Q: A histidine in a loop of the target, a DUF2325 domain-containing protein, offers both a ring to pack against and nitrogens for hydrogen bonds. How does a two-helix minibinder fit the site around it?

The target: MCVALIGGMDRLEKHYIEEANKLGVKLKVFTKPEKDVHKKIGNVDAVVIFTNKVSHELKESIRKNFSFKKCPCLMCHSCGISSLRKSIEYLKKIKEKEEDLK

The starting binder: SEEEKAEIIEKLMQELMDVMFEYDEQQEEEEEENEEKAEKLDNLNMEFHFAAYTDKNPVKAAEALEKIKKLIQ

Backbone model:
């Protein structure tokens, strides 16, 4: 499972990635201001947006360029390591449930 | 129809994004942080996500959004 994290603390980037790896998830982290983040995400299974730590430029890029039909996003106010873990555990759980419904 | 549900959910998600980005800007000005409120908000965002994209239920997604609006106003 591959997850894109938009926002969060730049200093925590390695910690976010390490925590996701412990949970068996590949994490792409986008903490810096960017105009075209939608082009850089690539193919991911899910997107998480940490709204507490997201630059104005990133907010505007998301408002302008994201189609939530194509790219459903989980909004999360908190931006710590425990918040990332909780978000990833949730995303793994719903992916597992989707496979069991078959 | 599934297309009508998807359109409603898209509009609700755009509204949620606007609400959450505005709340973030408001919090920067006040410098106040309430850990209990933050945890409730994170849980409500998961509730919205599940209702919108797992249940595909625009009524429940709208309900979660209303709870978010009430919590942060």
């Amino acid at each position: 499972m591959c997850v894109a994290l938009i926002g969060g603390m730049d200093r925590l980037e390695k910690h976010y990635i390490e925590e996701a790896n412990k949970l068996g998830v590949k994490l792409k982290v986008f903490t810096k201001p960017e105009k075209d983040v939608h082009k850089k995400i690539g193919n991911v299974d899910a997107v998480v947006i940490f709204t507490n730590k997201v630059s104005h430029e990133l907010k505007e890029s998301i408002r302008k360029n994201f189609s939530f039909k194509k790219c459903p996003c989980l909004m999360c106010h908190s931006c710590g390591i425990s918040s990332l873990r909780k978000s990833i555990e949730y995303l793994k759980k719903i992916k597992e449930k989707e496979e069991d419904l078959k | 129809s599934e297309e009508e549900k998807a359109e409603i959910i898209e509009k609700l998600m755009q509204e949620l994004m606007d609400v959450m980005f505005e709340y973030d800007e408001q919090q920067e000005e006040e410098e106040e942080e309430n850990e209990e409120k933050a945890e409730k908000l994170d849980n409500l965002n998961m509730e919205f996500h599940f209702a919108a994209y797992t249940d595909k239920n625009p009524v429940k997604a709208a309900e979660a959004l209303e709870k978010i609006k009430k919590l942060i106003q």

A: Both helices reach that histidine, the target's His77. The first also covers the target's Met75 and Phe68, and the second extends to its Tyr90 and Ile94. All structures and binding changes here are computed, not measured. Each round alters the parent, the best design so far.

Q: The first round puts aspartate in place of Glu7 and leucine in place of Met17 in the first helix, and alanine in place of Asn45 in the second. What do the originals touch?

A: Glu7 pairs with target Lys69, Met17 contacts target Ile62, Arg63, Phe68 and Met75, and Asn45 meets Met75. The trio is predicted to strengthen binding and becomes the parent. Asp7 keeps the salt bridge, Ala45 only grazes Met75, and Leu17 trades Arg63 for target Ile49. Branched leucine may suit this greasy patch, though no substitution is tested alone.

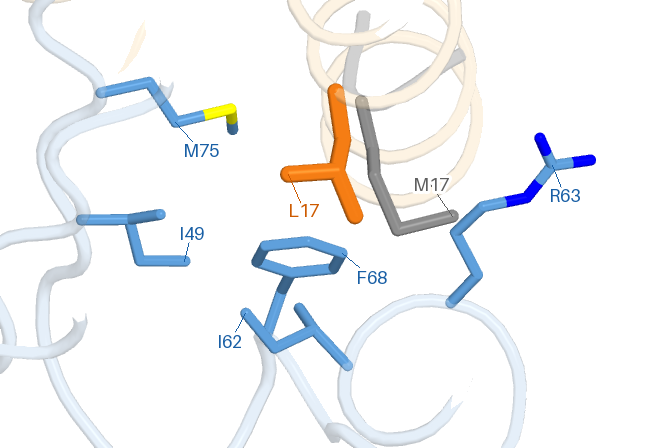
Leucine in place of Met17 by Ile49, Ile62, Phe68 and Met75, with the old side chain gray, the new orange and target residues blue. Throughout, dashed lines are the polar contacts of just the one model drawn; the text follows the consensus of the predictions, so the two can differ.

Q: What about leucine in place of first-helix Met13, glutamine in place of loop residue Glu33, and methionine in place of second-helix Tyr53?

A: Met13 rests on target Phe68, and Glu33 hydrogen-bonds to His77. Tyr53 lies against target Pro72, Cys73, Leu74 and Ile94, bonding to the Cys73 backbone. This set is predicted to weaken binding greatly, and no reliable arrangement emerges. Losing tyrosine's ring and hydroxyl is one plausible cause.

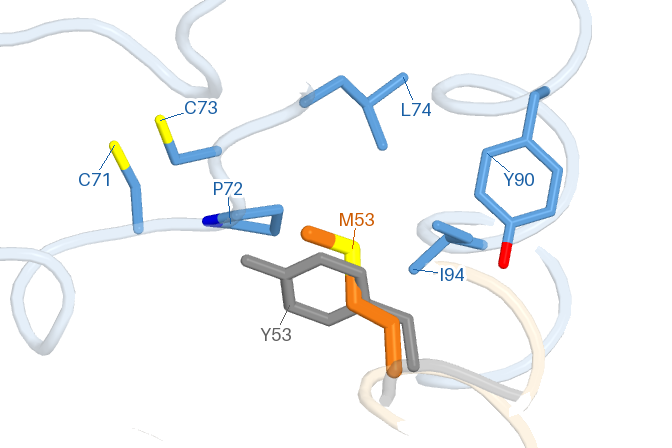
Methionine in place of Tyr53 near target Pro72, Cys73, Leu74 and Ile94.

Q: And threonine in place of His49, in the second helix?

A: His49 contacts target Leu74 and Met75, with hydrogen bonds to Tyr90 and the Met75 backbone. The swap is predicted to weaken binding. Thr49 bonds only to the target's Cys73 backbone, which in this parent apparently cannot make up for the lost contacts.

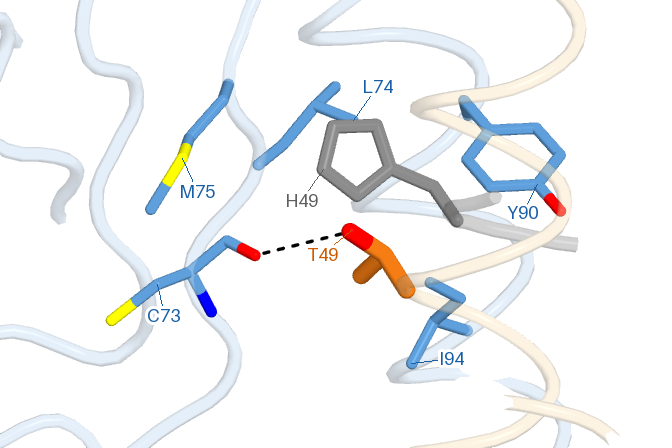
Threonine in place of His49 near target Cys73, Leu74, Met75 and Tyr90.

Q: Suppose the first helix takes methionine in place of Phe21 and glutamine in place of Tyr23, and the second isoleucine in place of Met46 and aspartate in place of Phe50?

A: Phe21 covers target Thr51, Lys59, Ile62 and Arg63, and Tyr23 leans on His77. Phe50 lies on target Tyr90, which Met46 just brushes. Together these are predicted to weaken binding severely, leaving the docking uncertain. Removing three aromatic rings probably strips away too much packing.

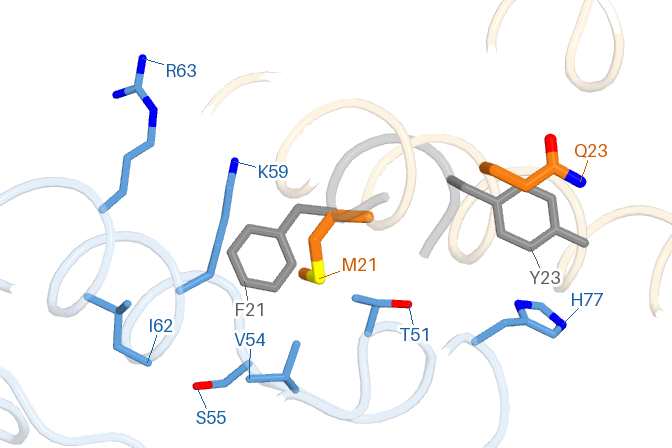
Methionine in place of Phe21 and glutamine in place of Tyr23 near target Thr51, Lys59, Ile62 and His77.

Q: What does valine in place of Phe21 do by itself?

A: Giving up the ring across that same patch is predicted to weaken binding. Val21 reaches only target Lys59, and binder Asp24 loses its salt bridge to that lysine. The cost may lie partly in disturbing this neighbor.

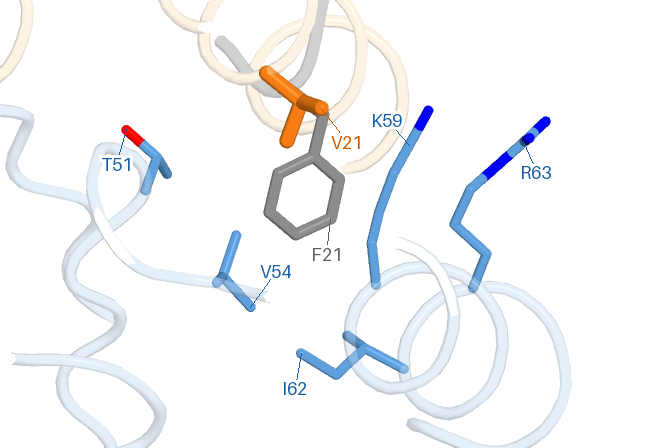
Valine in place of Phe21 near target Thr51, Lys59, Ile62 and Arg63.

Q: How about tryptophan in place of Glu25, in the first helix?

A: Glu25 forms a salt bridge with target Lys59. The substitution is predicted to leave binding about the same, so the parent stays. Trp25 hardly meets the lysine, suggesting that this charge pair contributes little.

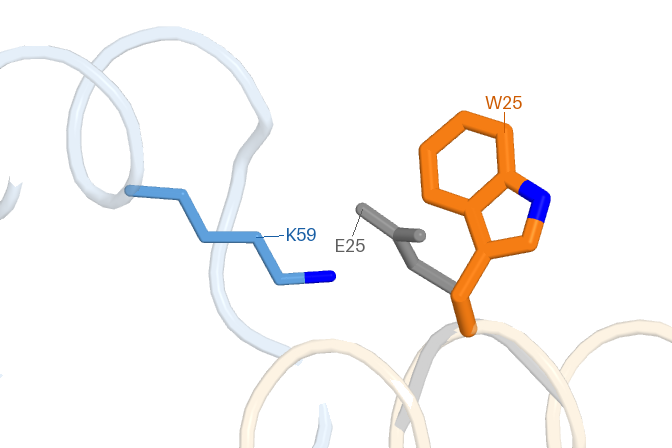
Tryptophan in place of Glu25 beside target Lys59.

Q: Next come isoleucine in place of Tyr23 and, in the second helix, asparagine in place of Asp42 and glutamine in place of Phe50.

A: Tyr23 and Phe50 contact target His77 and Tyr90 respectively. Asp42 hydrogen-bonds to the backbone of target His77 and Ser78, and to the serine's side chain. The combination is predicted to weaken binding sharply, with no dependable placement. Asparagine may grip the loop less well than a carboxylate, but two rings also disappear.

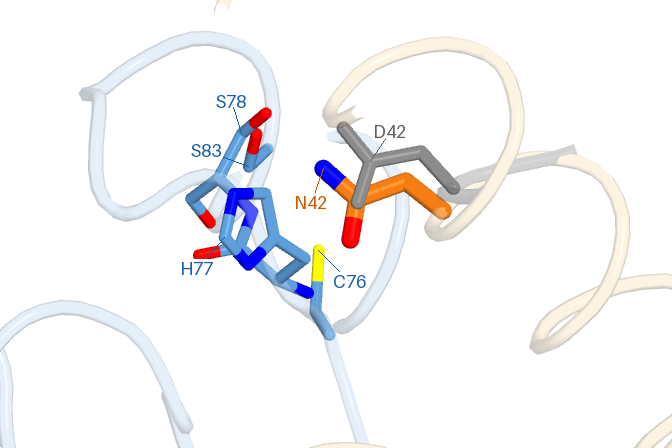
Asparagine in place of Asp42, laid onto the parent's pose, near target His77 and Ser78.

Q: And asparagine in place of Tyr23 alone?

A: Tyrosine's target partner is His77. This single substitution is predicted to weaken binding greatly. Asn23 scarcely reaches the histidine, so a large ring there seems important.

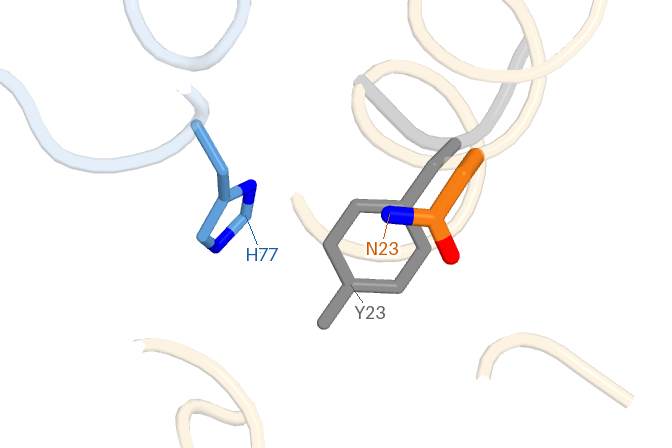
Asparagine in place of Tyr23 beside target His77.

Q: What of isoleucine in place of Glu33, in the binder's loop?

A: Glu33 both touches and hydrogen-bonds to target His77. Replacing it is predicted to weaken binding. Ile33 finds no lasting contact, probably because it is shorter and its side chain cannot accept a hydrogen bond.

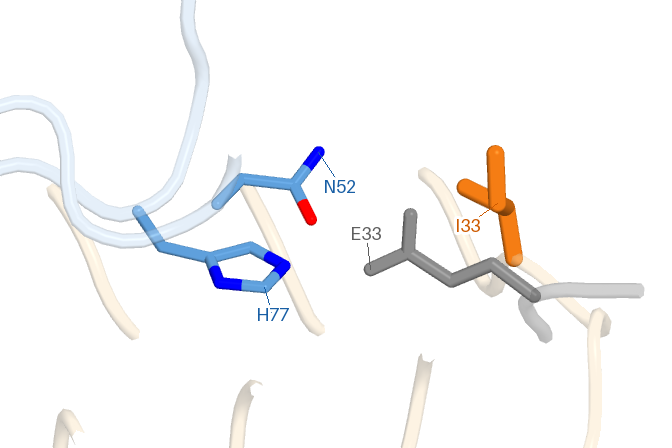
Isoleucine in place of Glu33 near target Asn52 and His77.

Q: Now the first helix gets lysine in place of Gln14 and glycine in place of Asp24, and the second lysine in place of Met46 and isoleucine in place of Thr54.

A: Gln14 touches target Phe68. Asp24 contacts target Thr51 and Asn52, bonds to the Lys53 backbone and pairs with Lys59. Met46 skims target Tyr90, to which Thr54 hydrogen-bonds. The group is predicted to strengthen binding and becomes the parent. Lys14 retains Phe68, while Gly24 gives up most contact. Lys46 lies along Tyr90, bonding to it through its own backbone, and Ile54 meets target Ile94. Better nonpolar packing may explain the gain, but the credit cannot be divided.

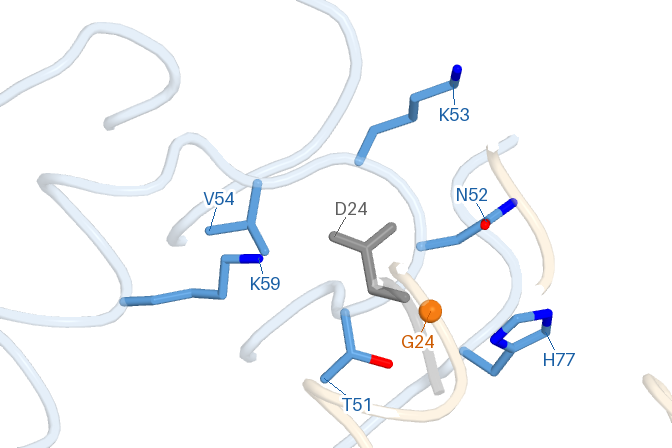
Glycine in place of Asp24 near target Thr51, Asn52, Lys53 and Lys59.

Q: How does valine in place of Phe21 fare in this parent?

A: Phe21 now covers target Ile49, Thr51, Val54 and Lys59. Here the swap is predicted to leave binding essentially unchanged, and it is not adopted. Val21 keeps all but Ile49, which binder Leu17 picks up. There is also no Asp24 salt bridge left to disturb, which may explain the tolerance.

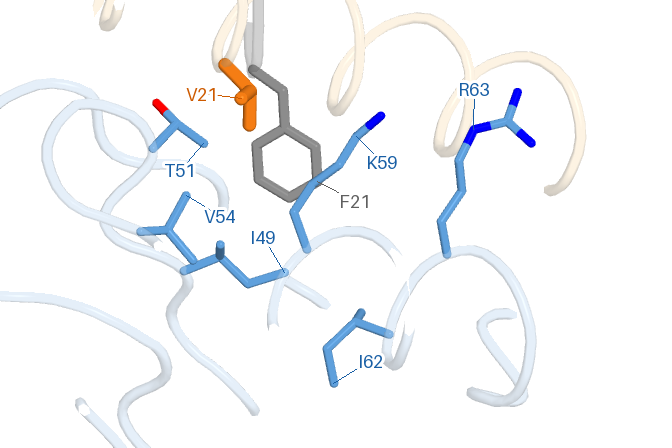
Valine in place of Phe21 near target Ile49, Thr51, Val54 and Lys59.

Q: Consider methionine in place of first-helix Leu16 with, in the second helix, proline in place of Leu41, tyrosine in place of His49 and valine in place of Ile54.

A: On the target, Leu16 touches Met75, Leu41 touches His77, and Ile54 meets Ile94. His49 contacts Leu74 and Tyr90, bonding to the latter. These substitutions are predicted to weaken binding drastically. Met16 and Tyr49 retain their packing, Tyr49 bonds to the Met75 backbone, and binder Val54 adds target Lys97 and Leu101. Pro41 loses His77 and, since proline disrupts helices, is the likeliest culprit.

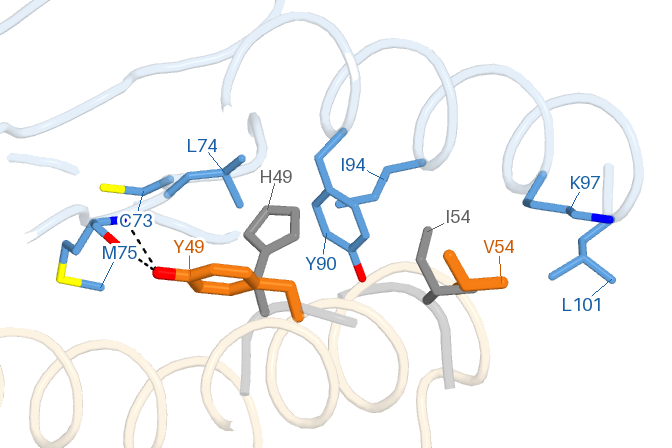
Tyrosine in place of His49 and valine in place of Ile54 near target Leu74, Met75, Tyr90 and Ile94.

Q: What about phenylalanine in place of Gln27 and aspartate in place of Glu28 in the first helix, plus glutamate in place of Asp42 and valine in place of Lys46?

A: Gln27 touches His77, Glu28 pairs with target Lys53, Asp42 grips the His77 loop, and Lys46 holds Tyr90. This round is predicted to weaken binding heavily. Phe27 and Val46 keep their packing, but Asp28 loses the salt bridge and Val46 the hydrogen bond. Glu42 bonds to target Ser78 and Ser83 but abandons the loop backbone, perhaps because it is too long.

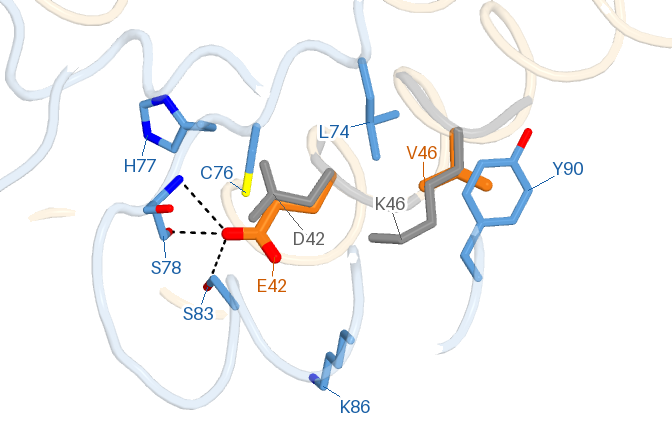
Glutamate in place of Asp42 and valine in place of Lys46 near target His77, Ser78, Ser83 and Tyr90.

Q: And glutamate in place of Asp7, leucine in place of Phe21 and histidine in place of Leu41?

A: Asp7 pairs with target Lys69, Phe21 covers the patch around Thr51, and Leu41 meets His77. The three are predicted to weaken binding. Glu7 makes no stable contact, His41 keeps His77, and Leu21 exchanges target Ile49 and Val54 for Arg63. Since this parent tolerates valine at 21, the lost ring alone is a doubtful explanation.

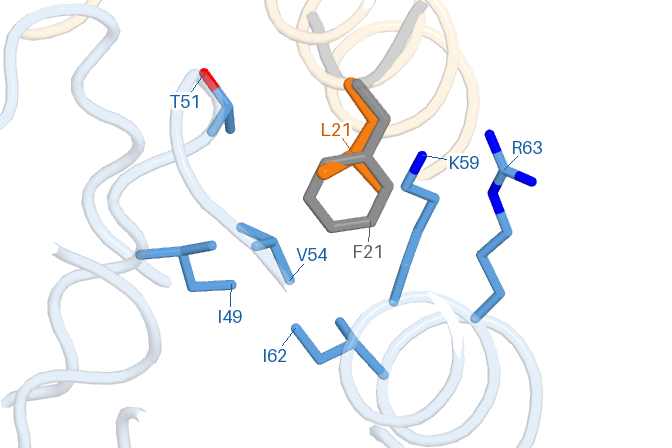
Leucine in place of Phe21 near target Ile49, Thr51, Val54, Lys59 and Arg63.

Q: What does threonine in place of His49 do in this parent?

A: His49 here rests on target Leu74 and Tyr90, with a hydrogen bond to the tyrosine. The substitution is now predicted to strengthen binding, and it is carried forward. Thr49 again bonds to the Cys73 backbone but also reaches target Ile94, while binder Tyr53 gains contact with target Cys71 and a bond to the Phe68 backbone. Earlier changes at binder positions 46 and 54 may let the smaller residue settle differently.

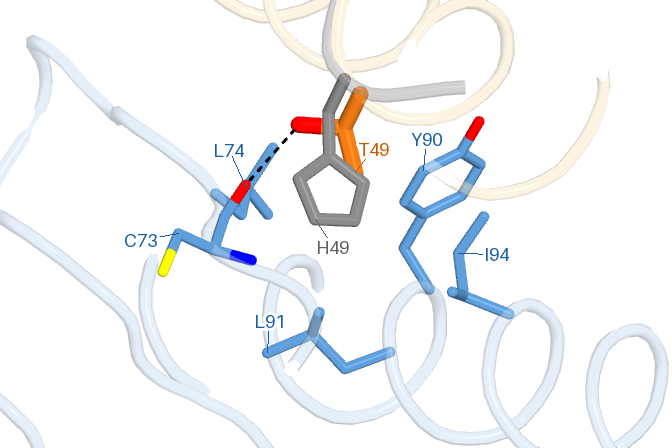
Threonine in place of His49 near target Cys73, Leu74, Tyr90 and Ile94.

Q: What about glutamine in place of Tyr23, methionine in place of Ala45, serine in place of Lys46 and tryptophan in place of Tyr53?

A: Tyr23 contacts His77, Ala45 grazes target Leu74 and Met75, and Lys46 lies on Leu74 and Tyr90. Tyr53 bonds to the target's Phe68 and Cys73 backbones. The set is predicted to weaken binding greatly. Met45 gains packing on Met75, Ser46 drops Leu74, and Trp53 trades both backbone bonds for one to target Glu98. Gln23 loses His77, echoing asparagine there, and may account for much of the damage.

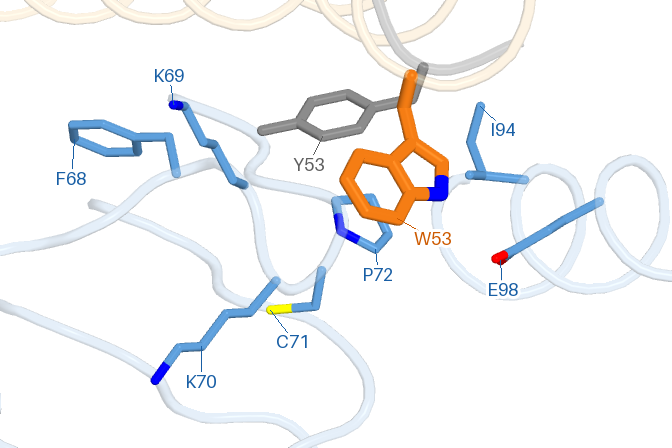
Tryptophan in place of Tyr53 near target Phe68, Lys69, Cys71, Pro72 and Glu98.

Q: Which design comes out best?

A: The parent carrying Asp7, Lys14, Leu17, Gly24, Ala45, Lys46, Thr49 and Ile54. It is predicted to bind far more strongly than the start, with a confidently modelled interface.

Its sequence: SEEEKADIIEKLMKELLDVMFEYGEQQEEEEEENEEKAEKLDNLAKEFTFAAYIDKNPVKAAEALEKIKKLIQ

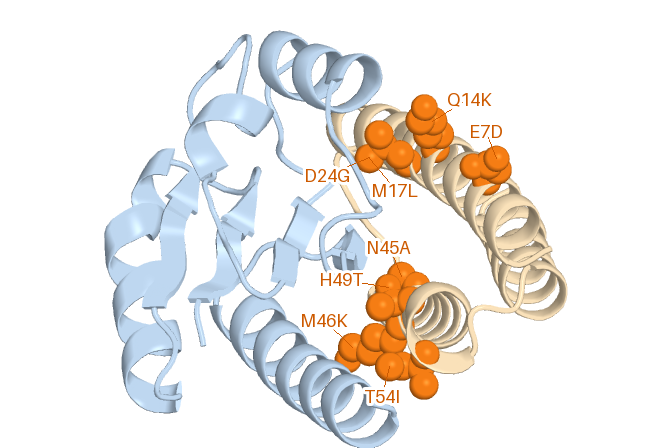
The final complex, target pale blue and binder pale orange, with side chains that differ from the start as orange spheres.

Q: So what does this target want from a binder?

A: The predictions favor surrounding target His77 with an aromatic ring at binder position 23 and a hydrogen-bond acceptor at 33. Less directly, they favor a short carboxylate at 42 for the loop backbone. Nonpolar side chains at 16, 17, 20 and 21 cover the target surface from Met75 to Thr51. Lys46, Phe50 and Ile54 suit the target's Tyr90 and Ile94 helix, while Thr49 and Tyr53 bond to its Cys73 backbone.

The predictions disfavor a small polar residue at 23, isoleucine at 33 and, probably, proline at 41. The salt bridge from 25 looks dispensable. Positions 21 and 49 depend on their surroundings, so a substitution there needs judging afresh in each parent.